# Single replacements in a minibinder against an HMA domain-containing protein

Target, an HMA domain-containing protein from Verrucomicrobiota: MKFRSVLFAFALVFSSAPLVQASDDDKPEVPVEVRLAAATKVLKESSEISLVYVKGLVCPSCAIGIRKNLSKMKGVDKKRFRDGIDMNPETQLVTIALKENGKVDYKDLIERVEDAGYDAIEEYKLHDGHLDAHRFKKDASVDVVHHESRK

Starting minibinder, 91 residues: GERERLRKYKIFMRDLLGDERDVARSFRRIIERRFPDNREFYDLLEELERLIRKFARLLDDPGSTIRDILRQVKRINRVAGRLYLRMKAAQ

Backbone model:
């Protein structure tokens, strides 16, 4: 019964374009599946957050500029985590705590991460058990990329 | 405006320079304590320290652009991350 539905199909569709970059500069430092599983867990356990993949976030003490800059964003609940920001270099995820009904200014978020010398890649949201990824663009537009949270 | 954004940017970057210097000092202490004979780690640390000194010079140079400074910070972050990962793998 060769049904390992693990199927490749989604992985192939998903990874086609990124594979063009064999250079060390474009490789994720943490495997995608580790990050996505962690993102799902964070979103199940926390509310009133923005959860962002930040490329290059591998050294916790090196990335403090991200925390310092993001904590100044409008709508951040500085009482949660450390100054409103949790950074996890094992998963490259940054959690931004939001005040009740707080909204994220994505242009500001992207700019603040980039000013610290890192790249904000996409935001994750959980929707009926599905992990949705909203990929950032240079011109502040967002493409939606769906990730299977399981299967 | 642009002049105000540049001023705020440099204030942030001078604070970041201090943080980067603290990171390099921390790496040196760890290498000396745990990896005292590892030439590769000292080479990476020396590269990191050189990049941080250049960052400081760029911040003091009125002719430097935001783009030049940001590019330098990205270089620092990449080398520091590489050193960290190499040290973590060697534990």
């Amino acid at each position: 019964m060769k049904f390992r539905s693990v199927l490749f199909a989604f992985a192939l569709v998903f990874s086609s374009a990124p594979l063009v970059q064999a250079s060390d500069d474009d490789k994720p430092e943490v495997p995608v599946e580790v990050r996505l599983a962690a993102a799902t867990k964070v979103l199940k356990e926390s509310s009133e957050i923005s959860l962002v993949y930040v490329k290059g976030l591998v050294c916790p003490s090196c990335a403090i500029g991200i925390r310092k800059n993001l904590s100044k964003m409008k709508g951040v609940d500085k009482k949660r985590f450390r100054d409103g920001i949790d950074m996890n270099p094992e998963t490259q995820l940054v959690t931004i705590a939001l005040k009740e009904n707080g909204k994220v200014d994505y242009k500001d978020l992207i700019e603040r991460v980039e000013d610290a010398g890192y790249d904000a890649i996409e935001e994750y949201k959980l929707h009926d058990g599905h992990l949705d990824a909203h990929r950032f663009k240079k011109d502040a537009s967002v493409d939606v990329v769906h990730h299977e949270s399981r299967k | 405006g642009e002049r105000e954004r540049l001023r705020k940017y440099k204030i942030f970057m001078r604070d970041l320079l201090g943080d980067e210097r603290d990171v390099a000092r921390s790496f040196r202490r760890i290498i000396e304590r745990r990896f005292p004979d590892n030439r590769e780690f000292y080479d990476l640390l020396e590269e990191l320290e050189r990049l941080i000194r250049k960052f400081a010079r760029l911040l003091d140079d009125p002719g430097s652009t935001i783009r030049d400074i940001l590019r330098q910070v990205k270089r620092i972050n990449r080398v520091a991350g590489r050193l960290y990962l190499r040290m973590k793998a060697a534990q």

The binder met the target with helices 1 and 3. On helix 1, V23 and F27 lay against target C62, Y9 and F12 rested on target D115, and charged side chains paired with target K68 and E111. Helix 3 ran past target residues 115 to 119 and reached the target's V58, C59 and P60.

All structures and binding outcomes here came from computation, not experiment. Each trial made one replacement in the parent, meaning the best design up to that point.

## 1. L85->H

The L85->H variant's predicted affinity sank far below the parent's. On helix 3, both side chains lay against target V58, although the pose shifted. Polar histidine was probably a poorer partner than leucine for the hydrophobic valine. The starting design remained the parent.

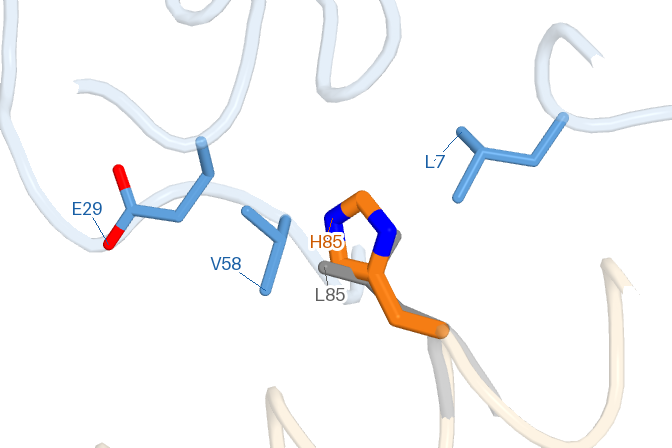
L85->H near target L7, E29 and V58, with the old binder laid onto the new pose (old side chain gray, new one orange, target residues blue). Dashes in these pictures mark polar contacts in a single prediction; the discussion ignores those that don't recur across predictions.

## 2. A80->G

A80->G was predicted to be affinity-enhancing. This helix 3 position only grazed target C62 before and after, so the contacts did not explain the gain. Removing the methyl group may have eased a tight fit, despite glycine's usual cost to helix stability. G80 was carried forward.

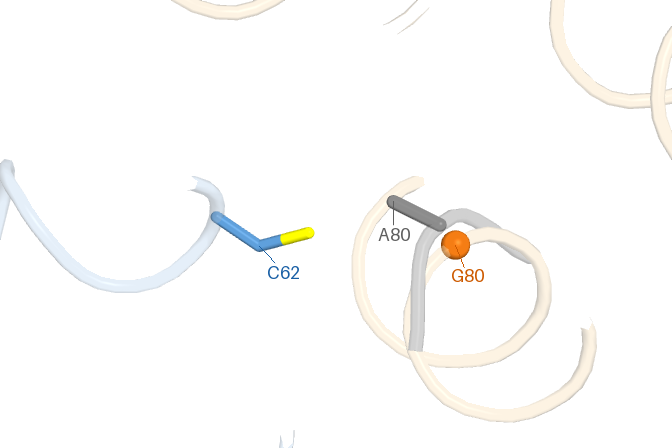
A80->G beside target C62.

## 3. Y84->I

Introduced into the parent, Y84->I produced a large loss in modelled binding. From helix 3, tyrosine had spanned target V58, C59 and P60, whereas isoleucine reached only C59. The pose moved, and binder V23 lost its contact with target C62. A short, branched side chain apparently could not cover the same surface as the ring. Y84 stayed.

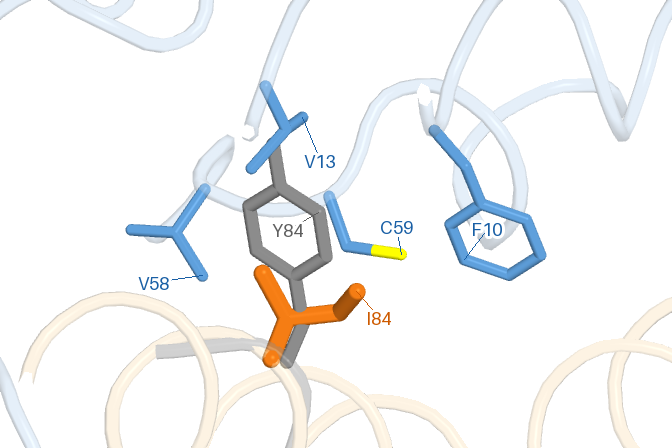
Y84->I with target F10, V13, V58 and C59, the old binder laid onto the new pose.

## 4. E20->K

The model suggested that E20->K enhanced recognition of the target. Glutamate on helix 1 had scarcely reached target C62, while lysine formed a hydrogen bond to its backbone. Lysine can donate such a bond and a charged glutamate cannot, which plausibly explained the gain. As the pose shifted, binder R82 gained a salt bridge to target D24, and binder Y9 lost a hydrogen bond to the backbone of target D115. K20 joined G80 in the parent.

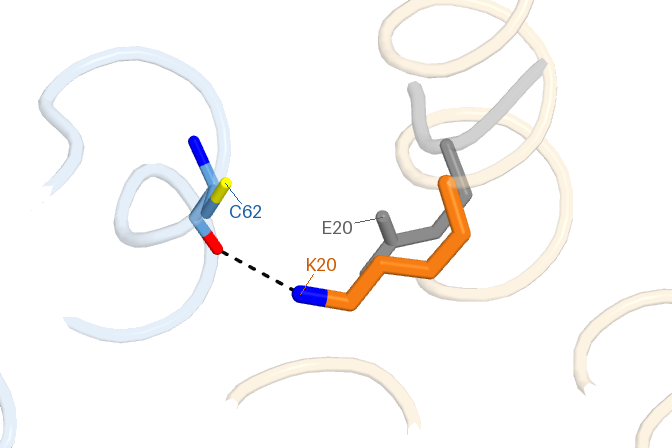
E20->K beside target C62.

## 5. R67->K

When R67->K was introduced, predicted binding held steady. The pose moved, but neither side chain at this helix 3 position made a lasting contact with the target, and the positive charge was preserved. The parent was unchanged.

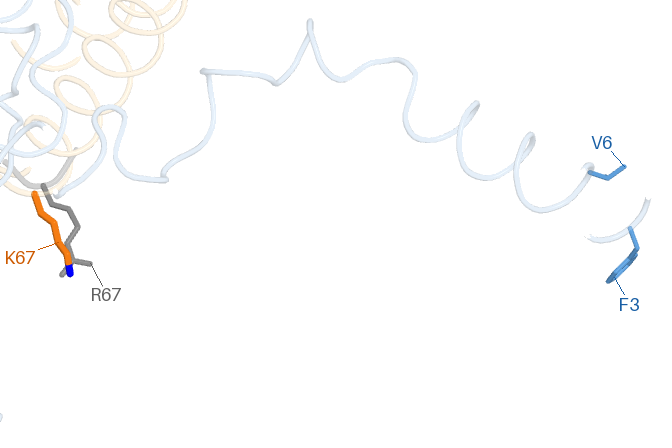
R67->K with target F3 and V6.

## 6. L85->I

The L85->I variant's computed affinity stayed about level with the parent's. Isoleucine kept the contact with target V58, and the contrast with histidine suggested that aliphatic character mattered more than exact branching. The pose shifted and binder R82 parted from target D24, at no evident net cost. L85 was retained.

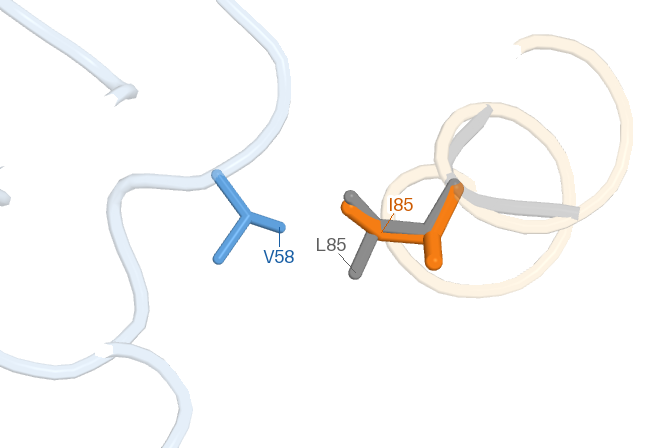
L85->I beside target V58, the old binder laid onto the new pose.

## 7. F27->M

F27->M was predicted to be roughly affinity-neutral. Phenylalanine on helix 1 had rested against target C62, while methionine only brushed target C59 and C62. The altered pose also lacked the bridge from binder R82 to target D24. The ring therefore seemed dispensable, at least with another hydrophobic side chain in its place. The parent kept F27.

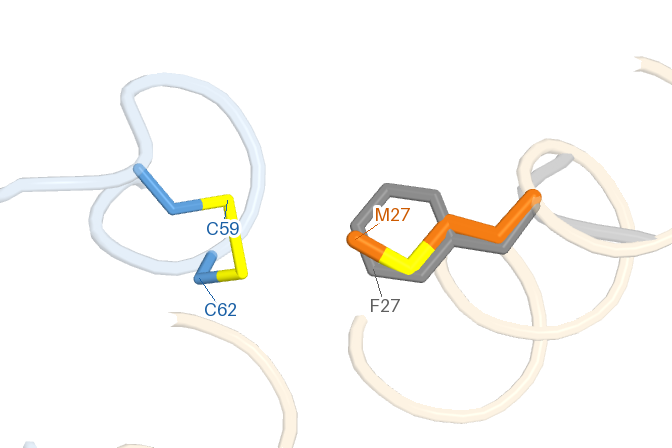
F27->M with target C59 and C62, the old binder laid onto the new pose.

## 8. E2->R

The model suggested that E2->R had little effect on recognition. Although the pose shifted, neither residue at the start of helix 1 engaged the target consistently, which probably explained why a charge reversal was tolerated. The replacement was not kept.

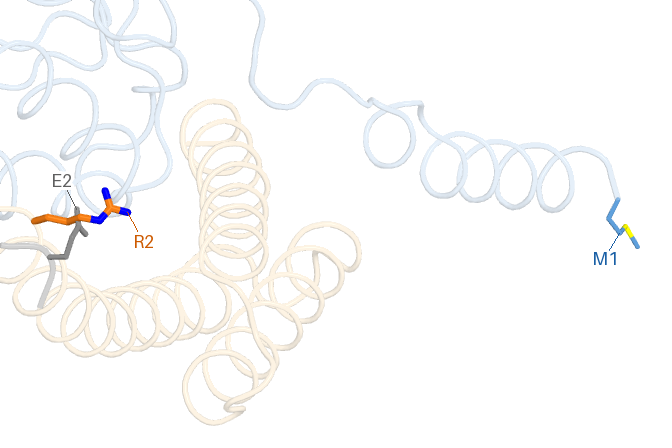
E2->R with target M1.

## 9. N77->F

When N77->F was introduced, predicted binding declined sharply. Asparagine on helix 3 had hydrogen-bonded to the backbone of target A116 and G117 and leaned against target Y118. The variant could not be placed reliably on the target, so its contacts were unknown. Phenylalanine's side chain cannot form those bonds, and its bulk may also have prevented a close approach. N77 stayed.

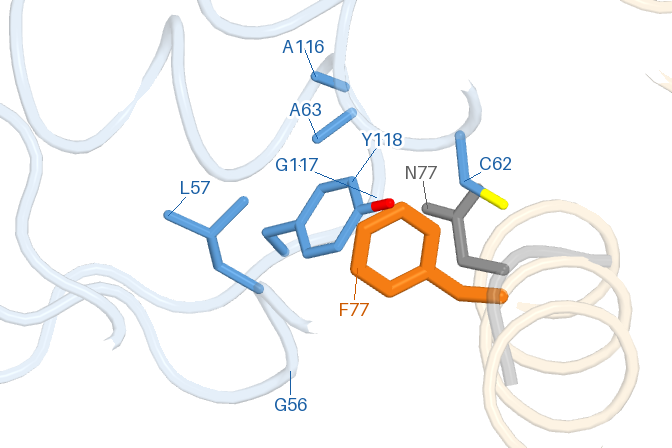
N77->F laid onto the parent's pose, among target G56, L57, C62, A63, A116, G117 and Y118.

## 10. R86->E

Introduced into the parent, R86->E produced essentially no net change in modelled binding. Arginine on helix 3 had only skimmed target A22, and glutamate found no stable partner. The pose moved and binder R82 again left target D24. Position 86 appeared peripheral, and the parent was unchanged.

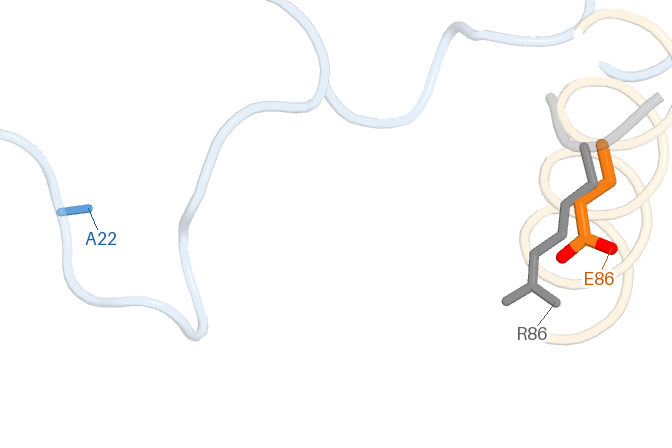
R86->E with target A22.

## 11. I66->V

The I66->V variant's expected affinity remained close to the parent's. Neither residue on helix 3 held a contact with the target, so the smaller side chain probably had little to lose there. The shifted pose lacked the pairing of binder R82 with target D24. I66 was retained.

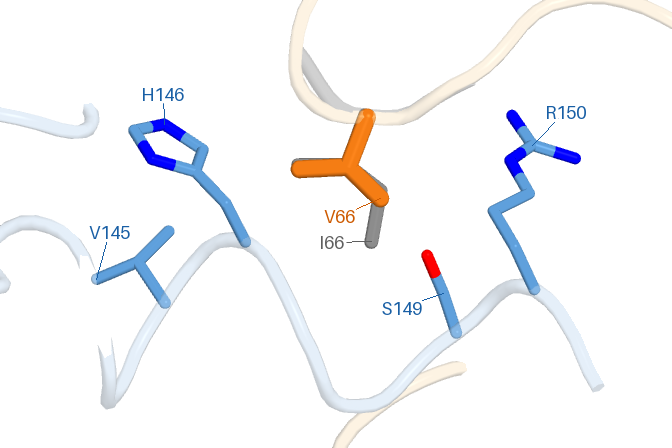
I66->V with target V145, H146, S149 and R150, the old binder laid onto the new pose.

## 12. R78->Y

R78->Y came out approximately affinity-neutral in the prediction. This helix 3 position traded a salt bridge with target D25 for packing against target K27, and binder R82 lost target D24 as the pose moved. Either the new packing compensated or these bridges contributed little. The parent kept R78.

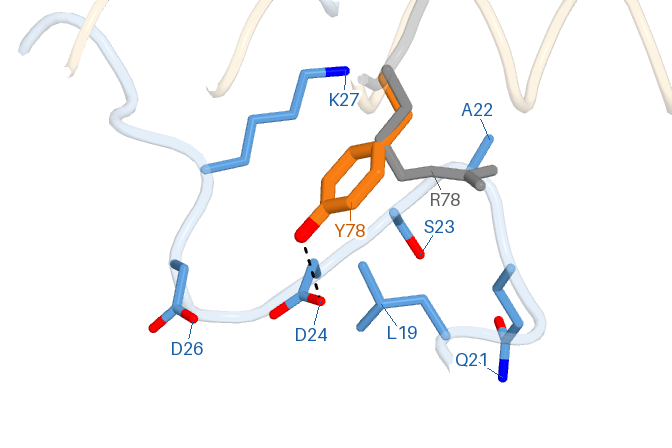
R78->Y with nearby target residues, including A22, D24, D26 and K27.

## 13. R5->Y

Placed in the parent, R5->Y left computed binding about the same. Arginine on helix 1 had formed a salt bridge with target E111, and tyrosine hydrogen-bonded to that glutamate in a shifted pose. A neutral donor seemed an adequate substitute for the charge. R5 stayed.

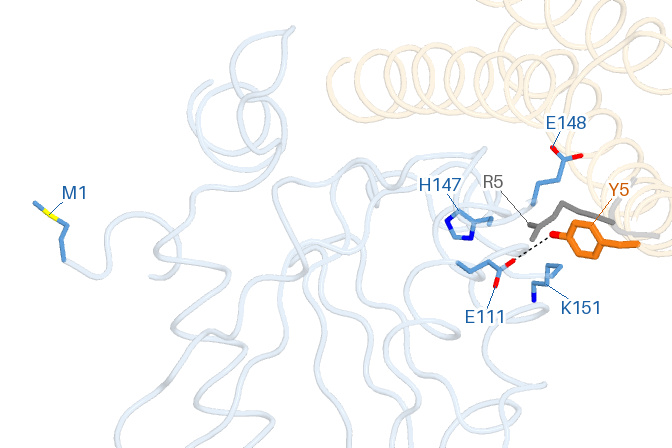
R5->Y with target M1, E111, H147, E148 and K151.

## 14. K20->M

The model suggested that K20->M greatly hindered recognition. Methionine resembles lysine in length but lacks its amino group, and the hydrogen bond to the backbone of target C62 vanished with no persistent contact in its place. The pose shifted and binder R82 also lost target D24, but several neutral variants had shared that loss. The missing hydrogen bond was thus the likelier cause, in agreement with trial 4. K20 was retained.

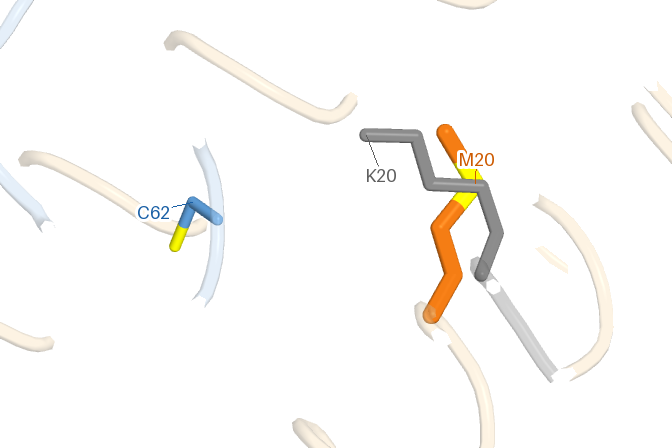
K20->M beside target C62.

## 15. Y9->L

When Y9->L was introduced, predicted binding improved. Leucine on helix 1 lay against target D115, as tyrosine had. In the shifted pose, binder R5 gained packing against target E111, while binder K74 lost its packing against target G117 and binder R82 its bridge to target D24. The smaller side chain may have let the helix settle better, though the contacts offered no clear explanation. L9 was carried forward.

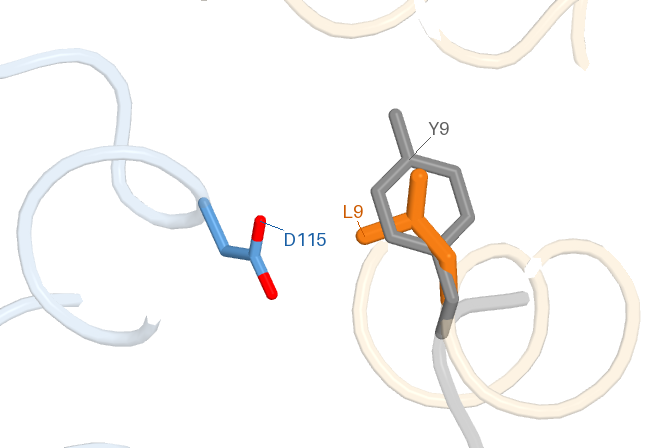
Y9->L beside target D115.

## The final design

The best design combined A80->G, E20->K and Y9->L: GERERLRKLKIFMRDLLGDKRDVARSFRRIIERRFPDNREFYDLLEELERLIRKFARLLDDPGSTIRDILRQVKRINRVGGRLYLRMKAAQ

Its predicted binding ranked far above that of the starting design, and its interface was modelled with confidence. Binder L9, F12, M13 and L70 gathered around target D115, and binder V73 covered target A116 and G117. Salt bridges joined binder R5 to target E111 and D115, binder D15 and D19 to target K68, and binder K74, R82 and K88 to target D119, D26 and E90, respectively.

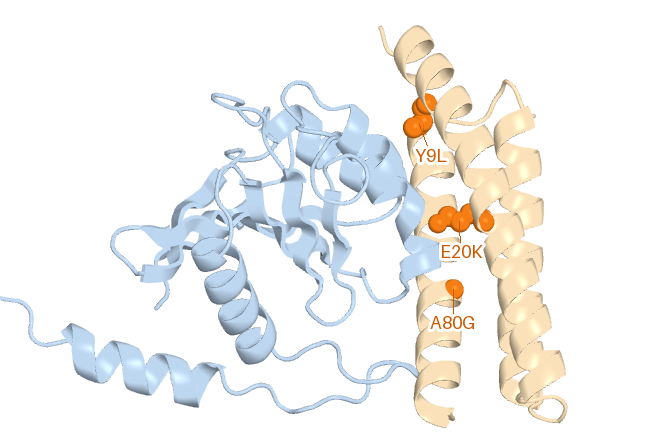
The final complex, with the target pale blue, the binder pale orange and the side chains that differ from the start as orange spheres.

## What this target wants from a binder

The predictions favored a binder that satisfied the target's backbone at two places and covered the surface around target V58. The backbone partners were lysine at binder position 20, for target C62, and asparagine at 77, for target A116 and G117. The cover came from tyrosine at binder position 84, across target V58 to P60, and leucine or isoleucine at 85. Glycine at binder position 80 and leucine at 9 were also preferred to the larger residues they replaced, for less certain reasons.

The predictions argued against exchanging the hydrogen-bonding side chains at binder positions 20 and 77 for hydrophobic ones, trading the ring at 84 for a short branched chain, or putting histidine at 85. Binder positions 2, 5, 27, 66, 67, 78 and 86 each tolerated the one replacement tried, and a salt bridge to target D24 appeared optional.